# Minibinder variants against a conserved Enterobacterales protein

The starting design is a 68-residue helical minibinder that rests its first, third and fourth helices against the strands and loops of its target, a conserved protein from Enterobacterales. All structures and binding outcomes here are computed rather than measured.

Target sequence, possibly a single domain: MKKVLIAGFISLAAGAFSFSAHAQQGGWNTNLTGPSFQYKGALASSPALLPPSGLGVTAAQSVTVIYWRYQLKSPAPIDLAVKLCAANRCVNLDGASGQTYGLQGVPANSEFRMLFYVPGSGRMVTSVDVASNEISVNYK

Starting binder: MIEKLKRFFDKKAQAGEKDPDGLLKYGKKLMKEADEEEKAALKEQTRLITLFLLNEEEFNEFMKRFNQ

Modelled complex:
């Protein structure tokens, strides 16, 4: 079980001698900027969060846990709602960083997005500018 | 077209209502009215809104009906 915790780090994928198990497990990380929005009541999306090219991640591999973080350039509006979404399922994100098992079982090569929403109407005094959307997707 | 869809979404979200049948009907109406450049953006926004509002089962059913 300690090996599983260590193997949860992307860096350990290179050290295993059992290539069949190595080919069945892994992880990837992506970090992108955006969106920026200034109106309440509108849903805003990050860019697509995809596996880096050349990793060979396929739909035959399944997500286990995702470590997530987003950073705003200014303090978050009190009522900001944020979700991390795969193709057909979202999970609520509490706070600005954490981990989730709520997307367990989705294809490891899924396109993920962070979705941002501030309830209400009208223009906010300060825009919401997402400086960073980072996910570390672990899969098996 | 996108602004009309956003106002519909905001009204339902603030009321705590999902109303997938209403969203489907209104989304299809807007798709019929959109020009070709608008259709891709409208379809993606509809997808994101329903993804945000609906659970997995509801979303899958919605998208099947929306794409018919």
């Amino acid at each position: 079980m300690k090996k599983v915790l260590i193997a949860g780090f992307i860096s350990l994928a290179a050290g295993a001698f059992s290539f069949s198990a190595h080919a069945q497990q892994g992880g990837w990380n992506t970090n992108l900027t955006g969106p920026s929005f200034q109106y309440k009541g509108a849903l805003a999306s990050s860019p697509a969060l995809l596996p880096p090219s050349g990793l060979g991640v396929t739909a035959a591999q399944s997500v286990t846990v995702i470590y997530w973080r987003y950073q705003l350039k200014s303090p978050a509006p009190i009522d900001l709602a944020v979700k991390l979404c795969a193709a057909n399922r979202c999970v609520n994100l509490d706070g600005a960083s954490g981990q989730t098992y709520g997307l367990q079982g989705v294809p490891a090569n899924s396109e993920f997005r962070m979705l941002f929403y501030v309830p209400g109407s009208g223009r906010m005094v300060t825009s919401v500018d997402v400086a960073s959307n980072e996910i570390s997707v672990n899969y098996k | 077209m996108i602004e009309k869809l956003k106002r519909f979404f905001d009204k339902k979200a603030q009321a705590g209502e999902k109303d997938p049948d209403g969203l489907l009907k209104y989304g299809k109406k807007l798709m019929k009215e959109a020009d070709e450049e608008e259709k891709a953006a409208l379809k993606e926004q509809t997808r994101l809104i329903t993804l945000f509002l609906l659970n997995e089962e509801e979303f899958n059913e919605f998208m099947k009906r929306f794409n018919q």

Helix 3 sets L51 and F52 against the target's strands, while helix 1 lies by target Y117 and helix 4 by target N88 and R89. Residues belong to the binder unless marked as the target's. Each mutant is made from, and compared with, the best design so far, called the incumbent.

1. Q: F52 rests against target L43, K83, L115 and Y117, and N60 hydrogen-bonds to target N88. Should F52->H + N60->K be considered a gain-of-binding variant? A: No, it is predicted to lose binding. H52 no longer packs against target K83 or L115, and K60 touches target N88 without the hydrogen bond. The smaller, more polar ring may suit this surface poorly, though either mutation could be responsible.

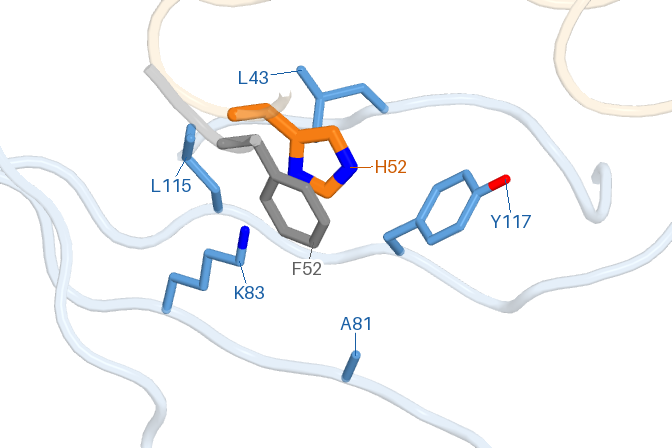
F52->H beside target L43, K83, L115 and Y117, with the old side chain gray, the new one orange and target residues blue. Only one of the repeated predictions is pictured each time, with dashes for its possible hydrogen bonds; only those that persist from model to model count as bonds in the text.

2. Q: F9 leans on target Y117, and L51 on target C85, N88, R89 and C90. Does F9->V + L51->F make the binder–target association less stable? A: Yes, the predicted association becomes far less stable. No reliable pose emerges, so crowding at 51 and lost aromatic contact at 9 remain conjectures.

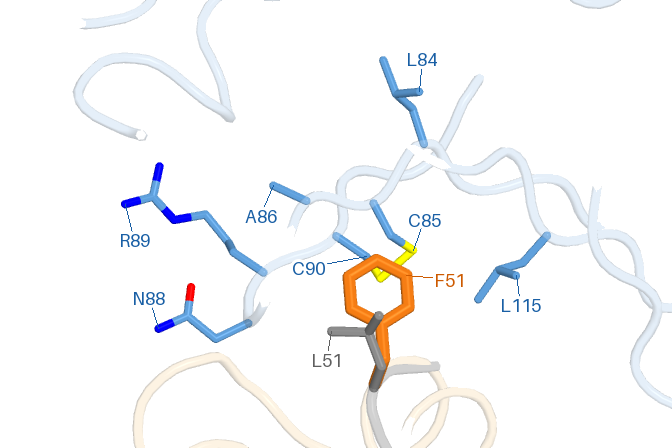
L51->F laid onto the incumbent's pose, near target C85, N88, R89 and C90.

3. Q: I49 only grazes target L43. Does I49->Y strengthen binding to the target? A: No, predicted binding stays about the same. Y49 packs against target L43 and hydrogen-bonds to its backbone, but the added contacts bring no clear benefit, and the incumbent stays.

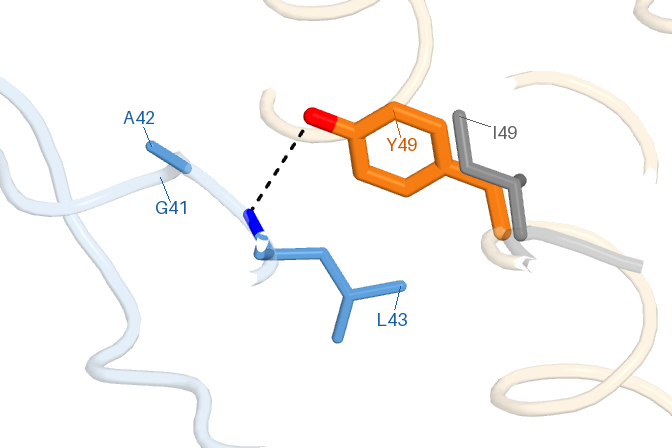
I49->Y beside target G41, A42 and L43.

4. Q: F52 sits against target L43, K83, L115 and Y117, while E56 touches target N88 and forms a salt bridge with target R89. Is F52->Y + E56->T a gain-of-binding variant? A: No, the computed effect is neutral. Y52 preserves the ring's contacts, and T56 trades the salt bridge for a hydrogen bond to the target N88 backbone. The bridge seems dispensable in this combination.

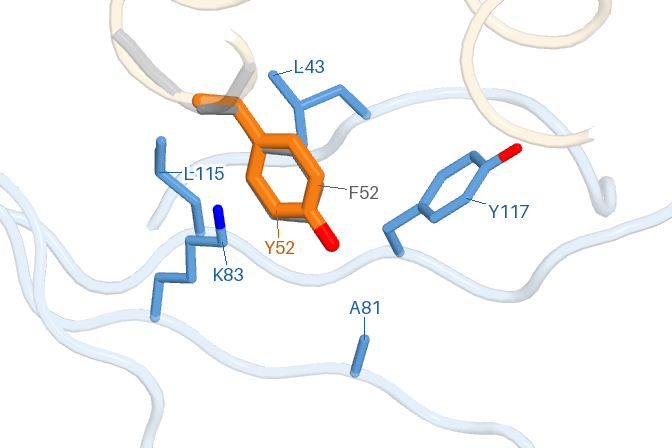
F52->Y among target L43, A81, K83, L115 and Y117.

5. Q: L48 brushes target L43, S45, R113 and L115, and E56 pairs with target R89. Does L48->H + E56->S make the association less stable? A: Yes, it is expected to become less stable. H48 remains in marginal contact, and S56 touches target N88 and R89 with no salt bridge. Serine lacks the backbone bond that threonine makes, which may matter, as may the added polarity at 48.

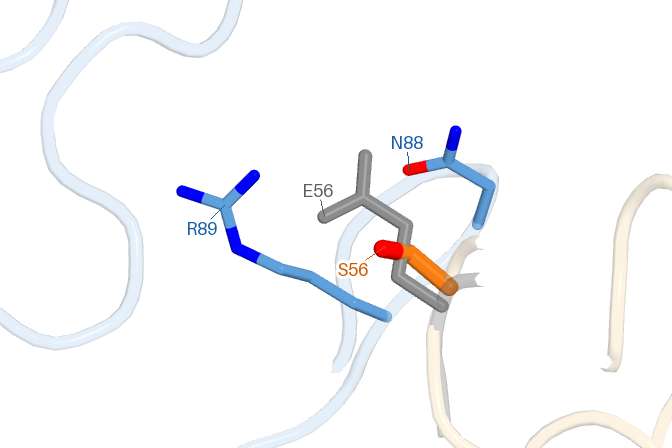
E56->S beside target N88 and R89.

6. Q: D10 touches target G41 and hydrogen-bonds to target Y117, while E44 forms a salt bridge with target R113. Does D10->L + E44->D strengthen binding? A: No, modelled binding hardly changes. L10 still meets target G41, and the shorter D44 keeps the bridge, suggesting that the lost hydrogen bond is not essential.

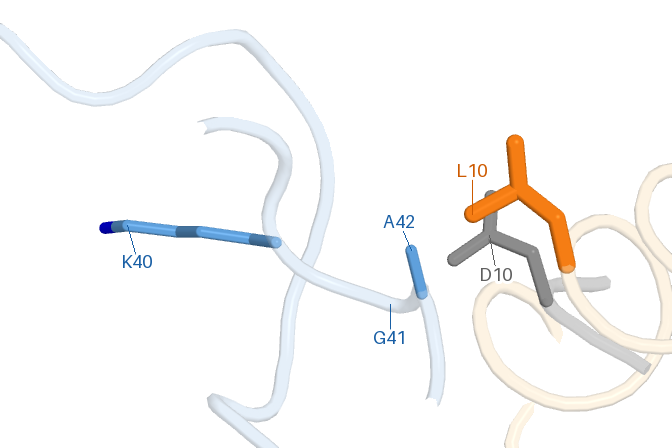
D10->L near target K40, G41 and A42, with the old binder laid onto the new pose.

7. Q: L51 nestles against target C85, N88, R89 and C90, and F52 against target L43, K83, L115 and Y117. Should L51->Y + F52->R count as a gain of binding? A: No, a large loss is predicted. The binder cannot be placed with confidence. Plausibly, tyrosine is too bulky at 51, or arginine suits neither the hydrophobic surface nor the positive charge of target K83.

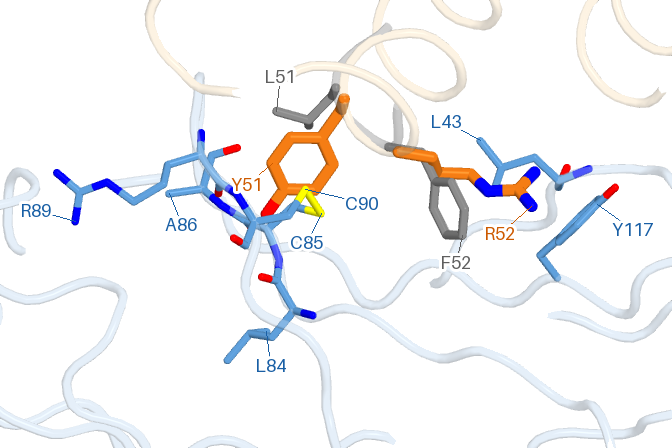
L51->Y + F52->R laid onto the incumbent's pose, near target L43, C85, C90 and Y117.

8. Q: E56 pairs with target R89, and N60 hydrogen-bonds to target N88. Does E56->Y + N60->D destabilize the association? A: Yes, it becomes much less stable in the prediction. Y56 lies against target N88 and R89 without a salt bridge, and D60 makes no lasting contact. Losing both polar links together probably loosens helix 4.

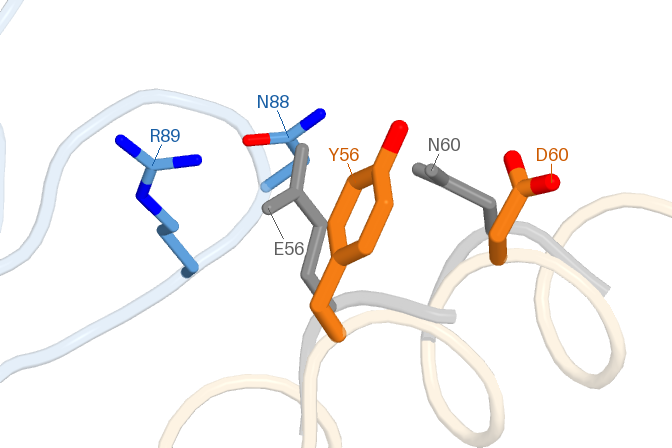
E56->Y + N60->D beside target N88 and R89.

9. Q: F52 covers the patch around target L43 and L115, and F59 leans on target N88. Does F52->D + F59->I strengthen binding? A: No, predicted binding gets far weaker. There is no dependable pose to inspect. Burying a carboxylate where a ring sat is likely costly, although the mutation at 59 may contribute.

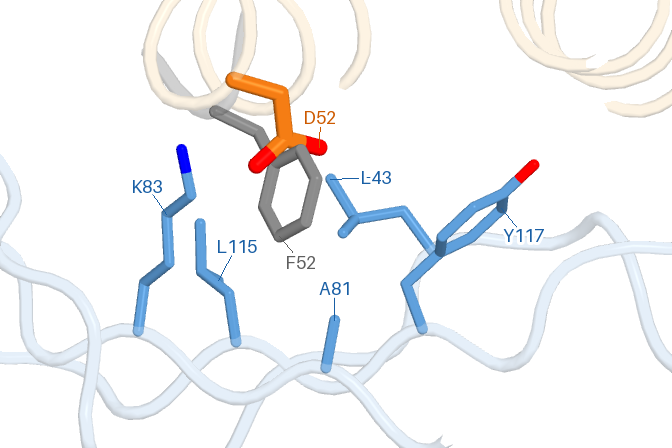
F52->D laid onto the incumbent's pose, among target L43, K83, L115 and Y117.

10. Q: L51 and F59 both touch target N88, with L51 also reaching target C85, R89 and C90. Should L51->Y + F59->H be considered a gain-of-binding variant? A: No, it is computed to lose binding heavily, and its placement is uncertain. Every mutant with a ring at 51 shares this result, suggesting limited room there, though each carries a second mutation.

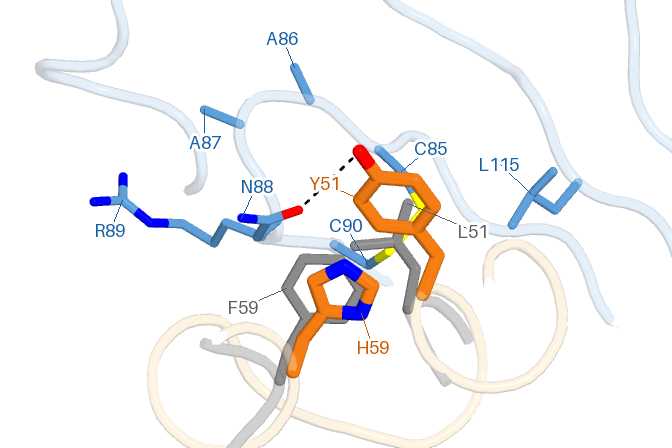
L51->Y + F59->H near target C85, N88, R89 and C90.

11. Q: Q45 and L48 both skim target L43, and L48 also lightly meets target S45, R113 and L115. Does Q45->F + L48->H make the association less stable? A: Yes, predicted stability falls sharply. F45 packs against target L43, while H48 presses on target R113 and L115 and hydrogen-bonds to the former. L51 loses target C85, so the new contacts may come at the expense of how helix 3 sits.

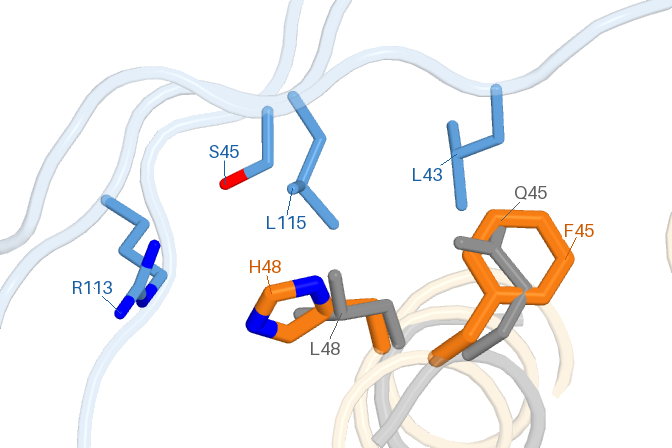
Q45->F + L48->H near target L43, S45, R113 and L115.

12. Q: F52 contacts target L43, K83, L115 and Y117, with a backbone hydrogen bond to that lysine. Does F52->W strengthen binding? A: Yes, it is predicted to strengthen binding, and this mutant becomes the incumbent. W52 keeps those interactions and also reaches target A81 and V82. The larger indole ring probably fills the hydrophobic patch more completely.

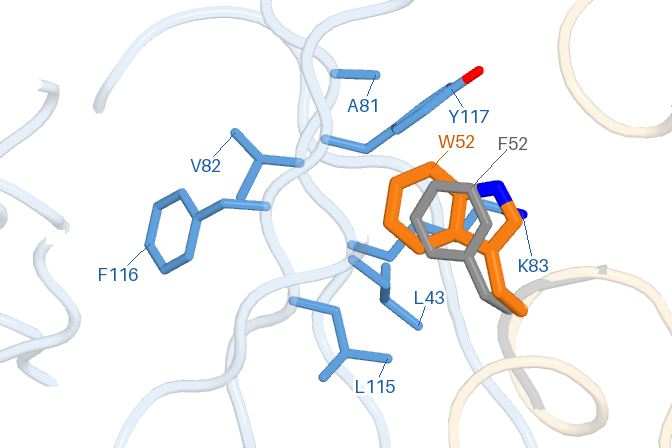
F52->W among target L43, A81, V82, K83, L115 and Y117.

13. Q: Q14 now touches target P119, and I49 grazes target L43. Is Q14->F + I49->V a gain-of-binding variant? A: Yes, it gains predicted binding, and both mutations are carried forward. F14 meets target L43 and Y117, and V49 settles against target L43. Helix 1 rearranges its contacts, with R7 gaining target Y39 and F9 losing target L43 and Y117. Better hydrophobic cover of target L43 may explain the gain, but neither mutation can be credited alone.

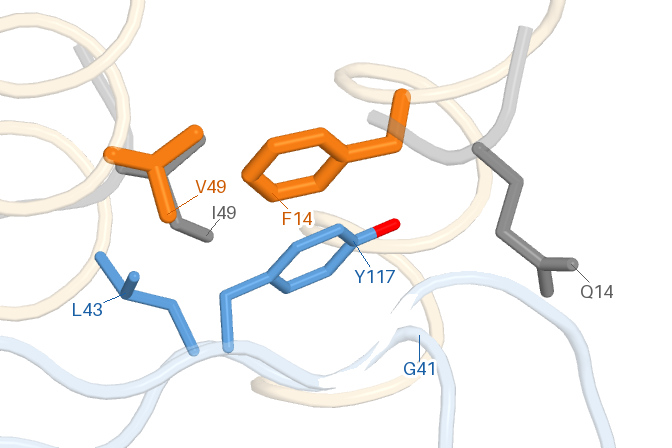
Q14->F + I49->V near target G41, L43 and Y117, with the old binder laid onto the new pose.

14. Q: F14 lies against target L43 and Y117, and Q45 now hydrogen-bonds to the target L43 backbone. Does F14->M + Q45->Y make the association less stable? A: Yes, the modelled association is far less stable. M14 instead touches target G120 and makes a backbone hydrogen bond with target Y117. Y45 keeps its bond, but W52 loses target V82. Either removing the ring at 14 or adding one at 45 could disturb the fit.

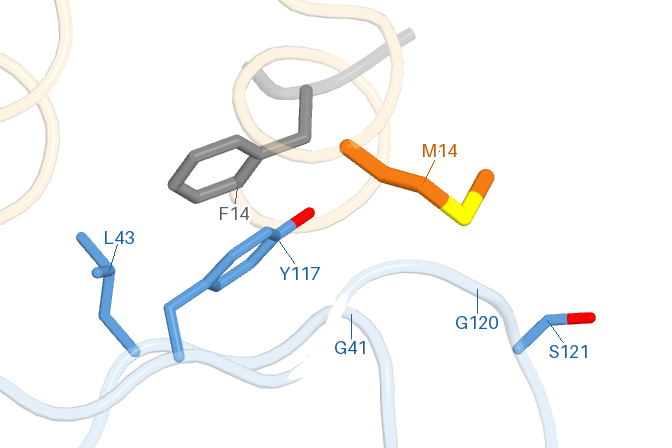
F14->M near target L43, Y117 and G120.

15. Q: Neither K6 nor T50 holds a steady contact with the target. Does K6->H + T50->A strengthen binding? A: Yes, stronger binding is predicted, and both mutations join the incumbent. H6 packs against target A42 and L43 and hydrogen-bonds to the latter's backbone, while F9 regains target L43 and Y117. H6 plausibly anchors helix 1, though A50, still out of contact, could help indirectly by favoring a helix.

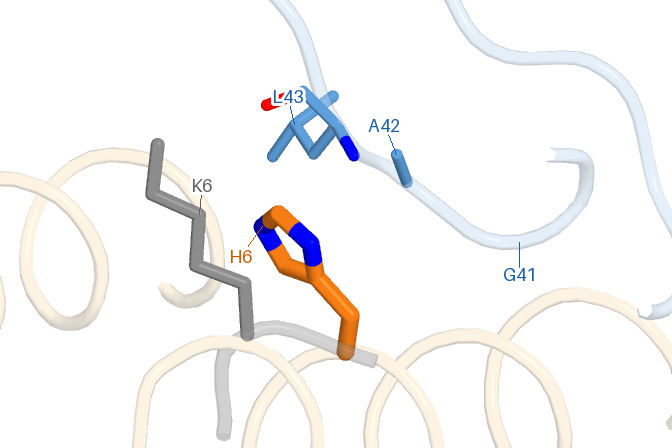
K6->H beside target G41, A42 and L43, with the old binder laid onto the new pose.

16. Q: W52 spans target L43, A81, V82, K83, L115 and Y117. Should W52->E be considered a gain-of-binding variant? A: No, it is expected to lose a great deal of binding. E52 forms a salt bridge with target K83 but gives up target A81, V82, L115 and Y117. A charge pair apparently cannot replace broad hydrophobic packing.

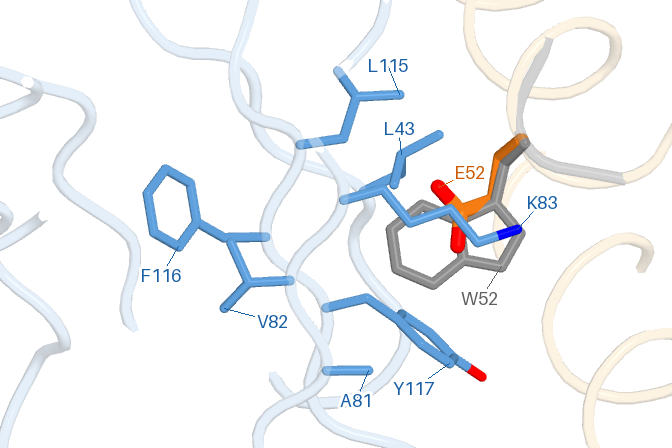
W52->E among target L43, A81, V82, K83, L115 and Y117.

17. Q: P20, in helix 2, has no persistent target contact. Does P20->F make the association less stable? A: No, computed stability is about the same, and the incumbent stays. F20 likewise finds no partner, probably because it lies away from the interface.

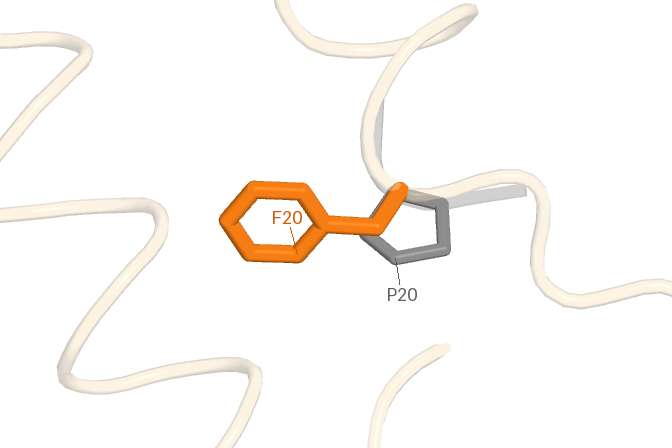
P20->F, with no target residue close enough to draw.

18. Q: R47 sits near the like charge of target R113. Does R47->L strengthen binding? A: No, predicted binding stays about the same, so R47 remains. L47 removes the like-charge pairing but makes no steady contact, suggesting that the repulsion costs little.

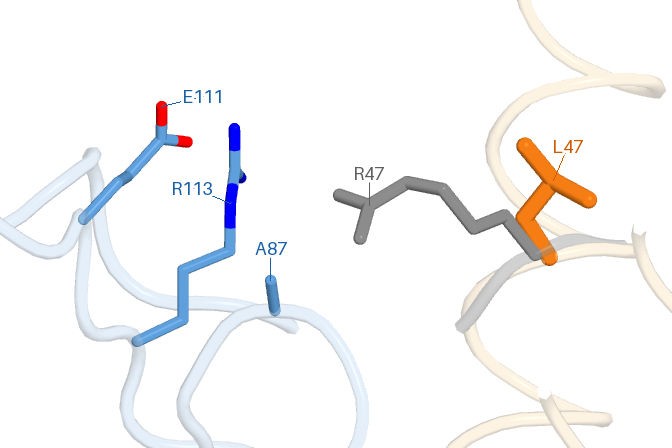
R47->L near target A87, E111 and R113.

The best design overall carries K6->H + Q14->F + I49->V + T50->A + F52->W. It is predicted to bind far better than the start, with a confidently modelled interface.

Final binder: MIEKLHRFFDKKAFAGEKDPDGLLKYGKKLMKEADEEEKAALKEQTRLVALWLLNEEEFNEFMKRFNQ

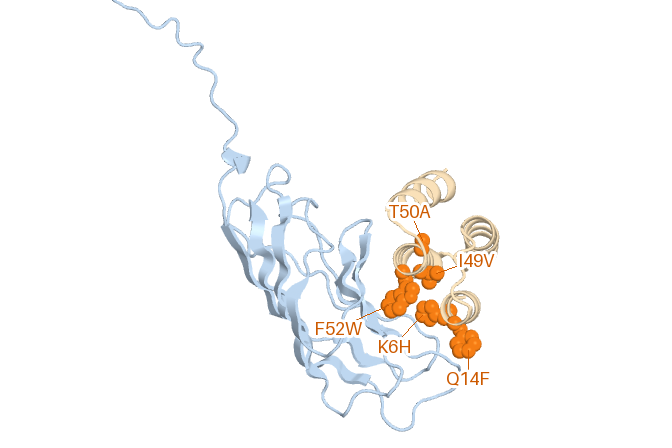
The final complex, with the target pale blue, the binder pale orange and side chains that differ from the start as orange spheres.

Against this target, the predictions favor a large aromatic at binder position 52, with tryptophan the best tried, covering target L43, A81, V82, K83, L115 and Y117. Beside it they favor keeping leucine at 51, against target C85 and C90, and at 48, against target L115. H6, F9 and V49 gather around target L43. F14 and A50 belong to favorable pairs, but neither is tested alone or makes a steady contact in the final model. At the polar edges, the favored design has an acid at 44 for target R113, hydrogen-bonding side chains at 56 and 60 by target N88 and R89, and F59 against target N88.

The predictions disfavor charge at 52 and, on the evidence of paired mutations, rings at 45 or 51, histidine at 48, and removing the polar links at 56 and 60 together. An extra hydrogen bond or salt bridge is not expected to compensate for disturbed packing around 51 and 52.